A methionine on a short helical turn is the most distinctive residue of this binding site, offering a flexible, nonpolar side chain among acidic and polar neighbours. The target is a type II toxin-antitoxin system RelE/ParE family toxin from Trichonephila, or possibly one domain of it, and the binder is an 87-residue helical minibinder. All structures and changes in binding described here come from computation, not experiment.

Target sequence: MYTIVYAKTARDIFSNLCGRQKDHLELTKEKLVEDPYRHSKPLKGKDHKGVRSARFGRHRILLRVDQEMSQVTIVGGDDRGRVYLH

Starting binder: GKEEEQDRANDLLLQAMRANNRKLMRVIRNVEKMSPEEALRRLRGILRELEEAFKKYGPKADDLRRLQYEAQRRQILDAIARVKAAA

Here is the predicted structure of the unmutated complex.
């Protein structure tokens, strides 16, 4: 039901994934399309208000949800065991 | 100032897109209960409203609002294509 939008600065955050990791990313994105609240957790800390994270393997997707727009915006990620906000 | 104009454009465009999404979701949820012609008429109207809102507010809006607009526009166009393919 939701559509995914990449923030400009997050567009290439997962460009170096291998094939299996890319498959896991796509499966995770499909789950976020179905129900982003069920498949993500609020990111803790007051500087991350409204940001949620979803895991695939050792990686994380950072996202915001706009329910009224039915959109998930990917705002950052972890492609090397570190989490980046953009 | 310019910052206040951008904030206002961001907010007005967001409000328009949210209202537009409510209409879009209603059409999608009820598409089996309406003729293809009626579905297309409604979807094309929704598309026109979105494009008019973007013409009015988009030039002053930030990059995120522009990306959100493009995603909603593509979603509407995809819905139109699906109705035409099923007709």
């Amino acid at each position: 039901m939701y559509t995914i939008v990449y923030a400009k600065t997050a567009r290439d955050i997962f460009s170096n994934l291998c094939g299996r990791q890319k498959d896991h990313l796509e499966l995770t994105k499909e789950k976020l399309v179905e129900d982003p609240y069920r498949h993500s957790k609020p990111l803790k800390g007051k500087d991350h208000k409204g940001v949620r994270s979803a895991r695939f393997g050792r990686h994380r997707i950072l996202l915001r949800v706009d329910q009224e727009m039915s959109q998930v915006t990917i705002v950052g990620g972890d492609d090397r065991g570190r989490v980046y906000l953009h | 100032g310019k910052e206040e104009e951008q904030d206002r454009a961001n907010d007005l465009l967001l409000q328009a897109m949210r209202a537009n999404n409510r209409k879009l979701m209603r059409v999608i949820r009820n598409v089996e209960k309406m003729s293809p012609e009626e579905a297309l008429r409604r979807l094309r109207g929704i598309l026109r409203e979105l494009e008019e809102a973007f013409k009015k507010y988009g030039p002053k809006a930030d990059d995120l609002r522009r990306l959100q607009y493009e995603a909603q526009r593509r979603q509407i166009l995809d819905a139109i294509a699906r109705v035409k393919a099923a007709a």

Binder helix 1 surrounds that methionine, M69, with L14, M17, R18 and N21, while R18 and R22 form salt bridges with target D66 and E68, respectively. Helix 3 runs along target T3, A7, K8 and Q71. Each design makes substitutions in the binder and is compared with the parent sequence, the most favorable one reached up to that point.

## Design 1: M25Q + L64F

M25Q + L64F leaves predicted affinity about the same. In helix 1, Q25 only grazes target M1, against which the methionine rested, while in helix 3, F64 makes fuller contact with target T73 than the leucine did. The salt bridge from binder R22 to target E68 also disappears. These changes may cancel or may each matter little, and the starting sequence remains the parent.

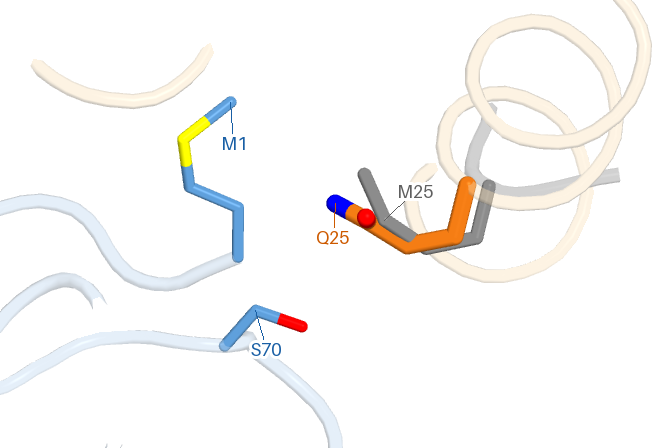
M25Q near target M1 and S70, with the old side chain in gray, the new one in orange and target residues in blue. Throughout, dashed lines are the polar contacts of just the one model drawn; the description keeps to bonds found in a majority of the models.

## Design 2: Q72K

Q72K, in helix 3, is predicted to improve binding. The glutamine hardly reached target M69 and Q71, whereas the longer lysine lies against M69 and hydrogen-bonds to its backbone. Binder Q68 gains a hydrogen bond to target Q71, although L67 loosens from target K8. Lysine probably suits this spot because its chain can cover nonpolar surface while its tip donates a hydrogen bond. This design becomes the parent sequence.

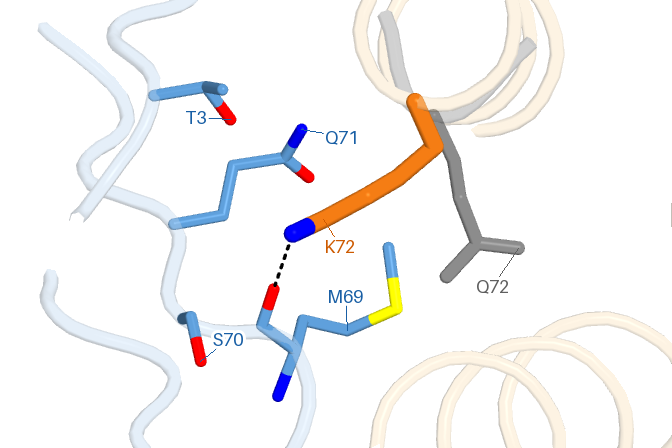
Q72K with target T3, M69, S70 and Q71.

## Design 3: L14F + L67W

L14F + L67W produces a large predicted loss. Binder L14 sat against target M69, and L67 brushed target V5, Y6 and K8, but the variant cannot be placed reliably on the target. Either aromatic ring could be too bulky, and their effects cannot be separated. Neither is kept.

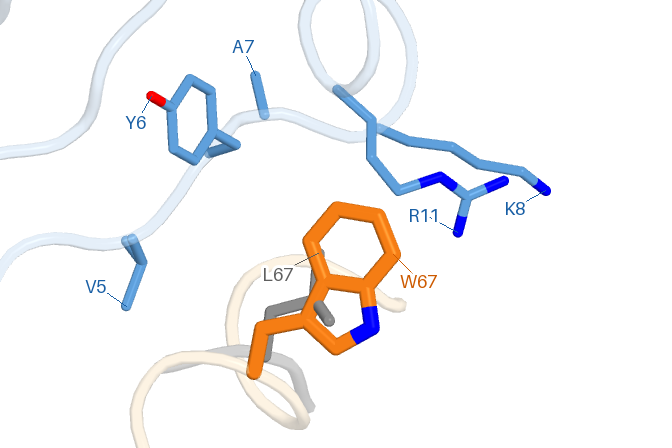
L67W with target V5, Y6, A7, K8 and R11.

## Design 4: R48A

With R48A, predicted affinity is essentially unchanged. The position lies in helix 2, where neither arginine nor alanine makes lasting contact with the target, so the parent stands.

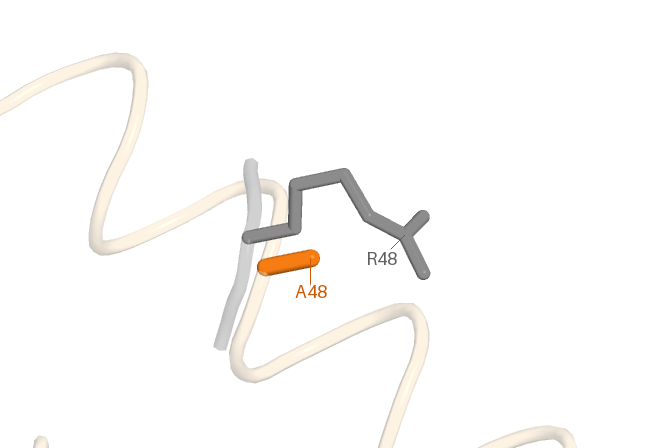
R48A, with no target residue near enough to draw.

## Design 5: Q68L

Q68L, in helix 3, is predicted to impair binding. Leucine touches target V5 and Q71 but cannot reproduce the glutamine's side-chain hydrogen bond to Q71, and binder K72 no longer rests against target M69. The added nonpolar contact apparently fails to repay these losses, so Q68 stays.

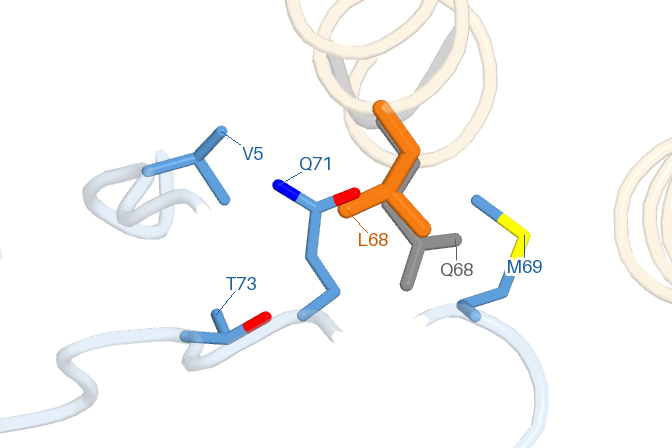
Q68L with target V5, M69, Q71 and T73.

## Design 6: E52Q

E52Q has no appreciable effect on predicted binding. It removes a negative charge from helix 2, at a position where neither side chain steadily engages the target, and is not carried forward.

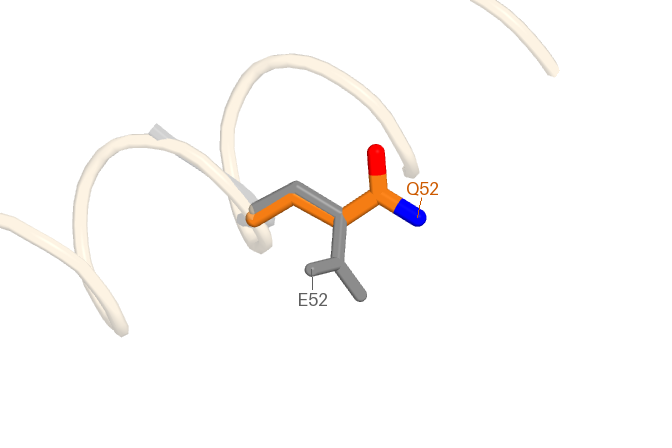
E52Q, with no target residue close enough to appear.

## Design 7: Q75S

Predicted affinity is much lower with Q75S. In the parent, this helix 3 glutamine lies against target T3 and hydrogen-bonds to the backbone of target M1. Serine only skims T3, and the hydrogen bond from binder Q68 to target Q71 is also lost. Serine is polar but probably too short to span the gap, and Q75 is retained.

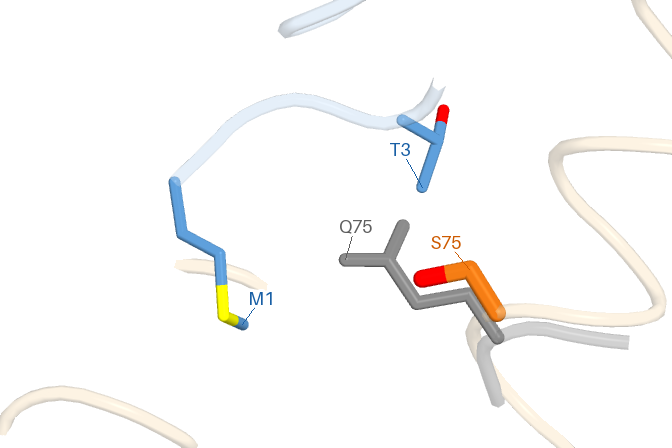
Q75S with target M1 and T3.

## Design 8: R18S + K72E

R18S + K72E is predicted to impair binding severely. Binder R18 paired with target D66 and lay along E68 and M69, while K72 held M69 from helix 3. No trustworthy arrangement of the new complex emerges. Removing positive charges and adding a negative one near an acidic patch is a plausible cause, though neither substitution can be singled out. Both are discarded.

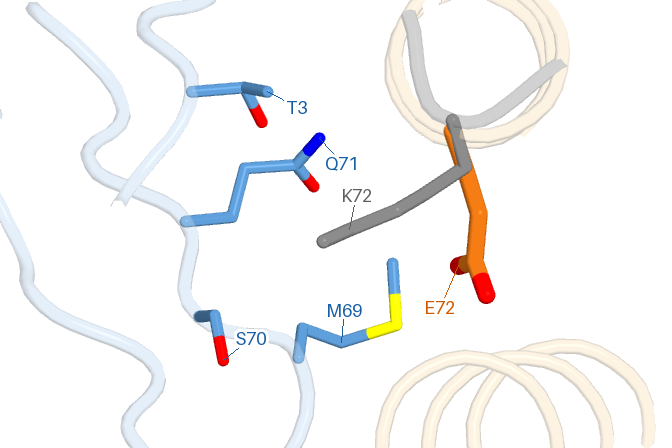
K72E with target T3, M69, S70 and Q71, the variant overlaid on the parent's pose.

## Design 9: A9S + Q75K

A9S + Q75K gives a predicted loss. Position 9, in helix 1, has no stable target contact before or after. K75 still reaches the backbone of target M1 but gives up the contact with T3, and binder Q68 loses its hydrogen bond to target Q71. The lysine is the likelier cause, although it is not tested alone. The parent is unchanged.

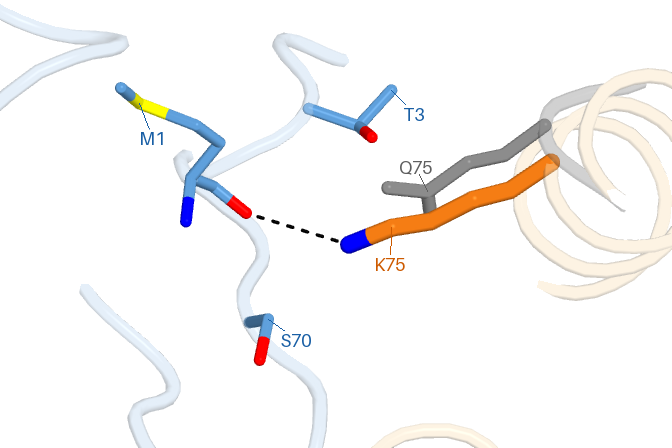
Q75K from design 9, with target M1, T3 and S70.

## Design 10: I28V + Q75K

I28V + Q75K lowers predicted affinity sharply. K75 again bonds to the target M1 backbone without covering T3, and the Q68 hydrogen bond to target Q71 is again missing. Binder Q68 now touches target M69, while K72 slips off its side chain. Position 28 stays clear of the target, so the smaller valine might deepen the loss by disturbing the binder's own packing. Neither substitution is adopted.

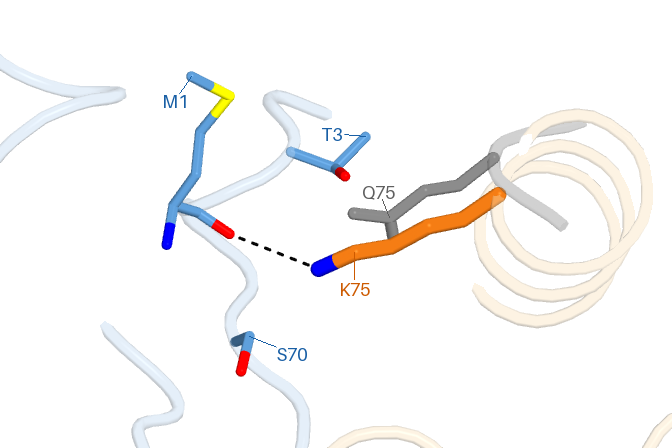
Q75K from design 10, with target M1, T3 and S70.

## Design 11: R18Q

R18Q is predicted to weaken binding. Glutamine preserves the helix 1 contacts with target E68 and M69 but, being neutral, cannot form the salt bridge with D66. Since the other contacts persist, the charge pairing appears to be what matters, and R18 stays.

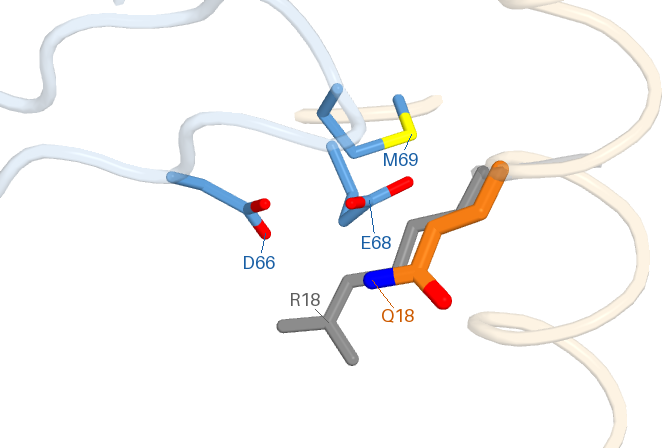
R18Q with target D66, E68 and M69.

## Design 12: L14G

Predicted affinity falls with L14G. Without a side chain, position 14 scarcely meets target M69. Binder Q68 gains contact with M69 but loses its hydrogen bond to target Q71. Glycine probably leaves the methionine less well covered and may also destabilize helix 1, so the leucine is kept.

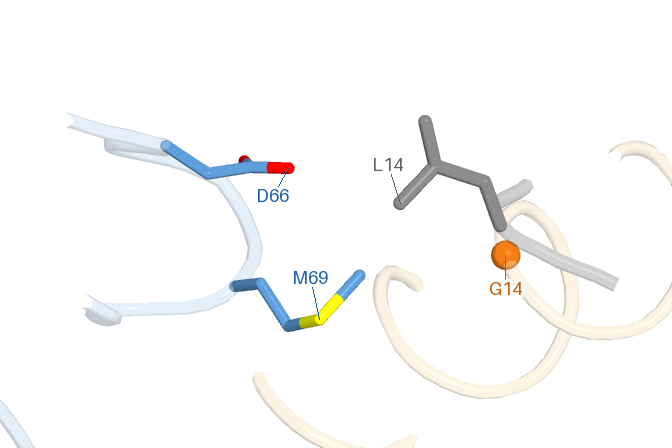
L14G with target D66 and M69.

## Design 13: M17L

M17L brings a predicted loss. Leucine still contacts target M69 from helix 1, but binder Q68 replaces K72 against that side chain. The contacts do not fully explain the result, though a branched residue may fit less well than a flexible methionine. M17 remains.

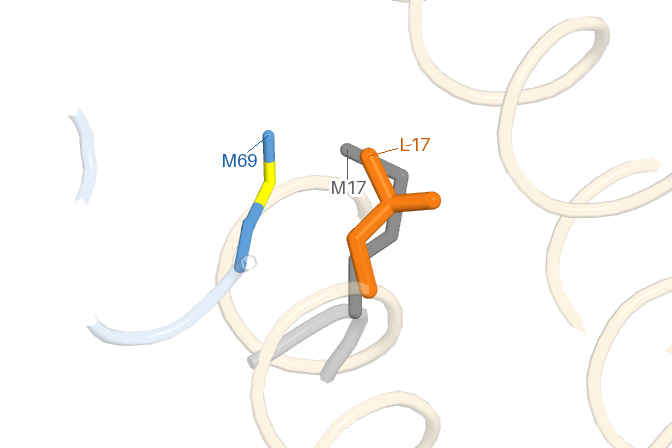
M17L with target M69.

## Design 14: L64D

L64D yields a predicted gain. The leucine made only glancing contact with target T73, whereas aspartate hydrogen-bonds to the backbone of target K8. Binder L67 settles against target A7 and K8, and Q68 gains a hydrogen bond to target D66. A short acceptor seems to anchor helix 3 to this loop, perhaps helped by the nearby positive charge. This design is the new parent sequence.

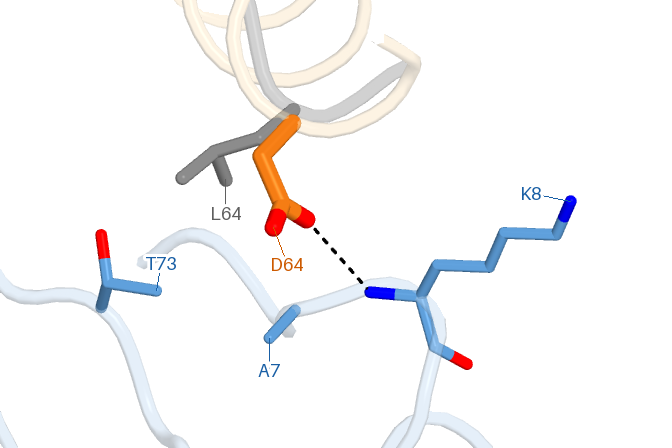
L64D with target A7, K8 and T73.

## Design 15: D63W + L67A

D63W + L67A is predicted to improve binding. Tryptophan gives up the aspartate's salt bridge with target K8 and spreads across A7, K8 and R11. Alanine withdraws from A7 and K8 and only brushes target V5 and Y6. Binder Q75 regains its hydrogen bond to the target M1 backbone, while Q68 loses the one to target D66.

A broad ring suits the long aliphatic stems of lysine and arginine, and shrinking position 67, a helical turn away, may make room for it. Neither substitution is tested alone, so the credit belongs to the pair, which enters the parent sequence.

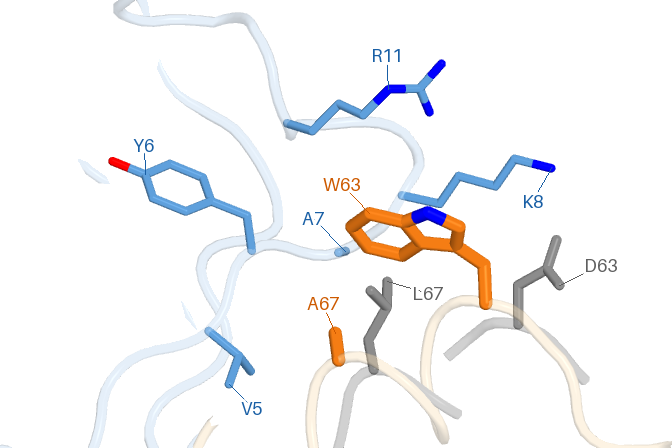
D63W + L67A with target V5, Y6, A7, K8 and R11.

## Design 16: K72H

Predicted affinity holds roughly level with K72H. Histidine stays against target M69 but loses the backbone hydrogen bond and the contact with Q71, and binder Q75 releases the target M1 backbone. New links from binder R18 to target E68 and from binder Q68 to target D66 may compensate. The lysine's hydrogen bond therefore seems dispensable here, but the parent keeps K72.

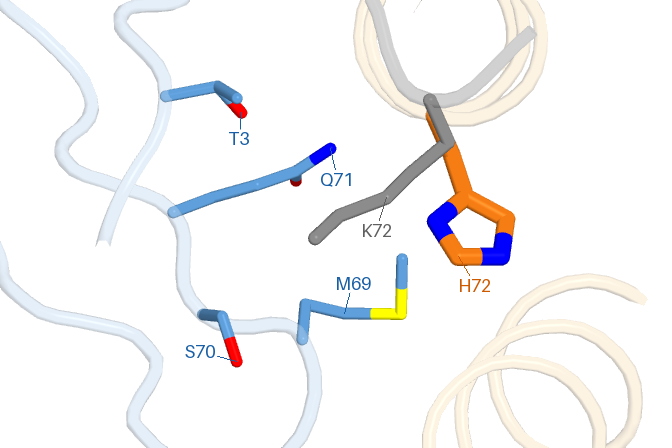
K72H with target T3, M69, S70 and Q71.

## Design 17: Q68T

Q68T is about neutral for predicted binding. Threonine still touches and hydrogen-bonds to target Q71, although the backbone hydrogen bond is lost. Binder A71 gains contact with target T3, while K72 leaves target Q71. Set beside Q68L, this suggests that hydrogen bonding matters more here than length. The parent stands.

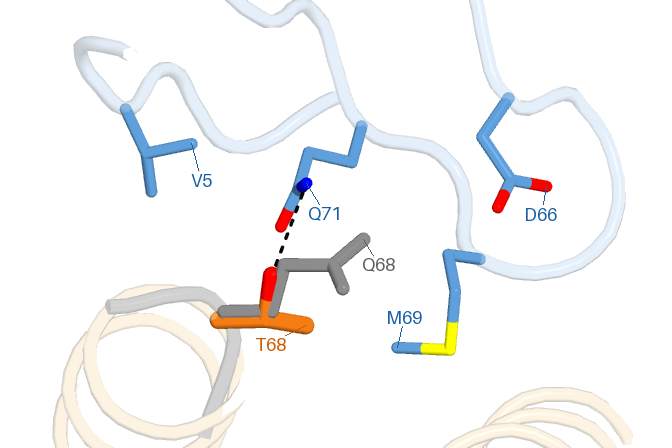
Q68T with target V5, D66, M69 and Q71.

## Design 18: D64T + Q68R

Predicted affinity is lower with D64T + Q68R. T64 keeps the hydrogen bond to the target K8 backbone and touches A7. R68 keeps the bonds to target Q71, adding contact with V5 and a salt bridge with D66. However, binder K72 loses contact with target Q71, and Q75 its bond to target M1. The loss of aspartate's charge or the bulk of arginine could be responsible, but the contacts do not settle it. Neither is retained.

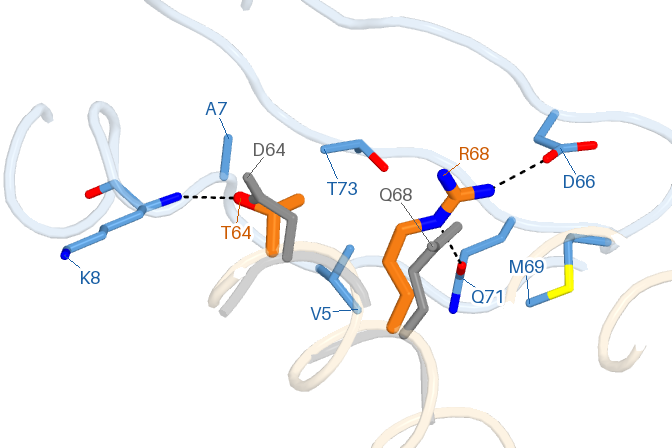
D64T + Q68R with target V5, A7, K8, D66, M69, Q71 and T73.

## What the target asks of a binder

Design 15 is the best overall, carrying D63W + L64D + L67A + Q72K. Its predicted affinity is far higher than that of the starting sequence, and its interface is modelled with confidence.

Final binder: GKEEEQDRANDLLLQAMRANNRKLMRVIRNVEKMSPEEALRRLRGILRELEEAFKKYGPKADWDRRAQYEAKRRQILDAIARVKAAA

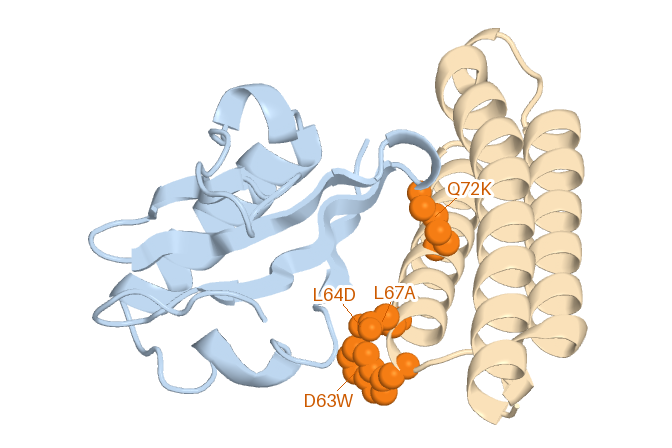
The final complex, with the target in pale blue, the binder in pale orange and side chains that differ from the start as orange spheres.

The predictions favor a close enclosure of target M69, built from binder L14 and M17 and completed by lysine or histidine at 72. Position 18 does best with a positive charge that reaches target D66. Binder N21, never varied, hydrogen-bonds to target S70 and the backbone of E68 and M69.

Along helix 3, they favor tryptophan at 63 paired with alanine at 67, aspartate at 64 for the target K8 backbone, and glutamine or threonine at 68 for target Q71. Glutamine is preferred at 75, where it reaches both target M1 and T3.

The predictions argue against glycine at 14, leucine at 17 or 68, loss of the charge at 18 and shortening at 75. Lysine at 75, glutamate at 72, arginine at 68 and aromatics at 14 and 67 are also suspect, although each appears only alongside another substitution.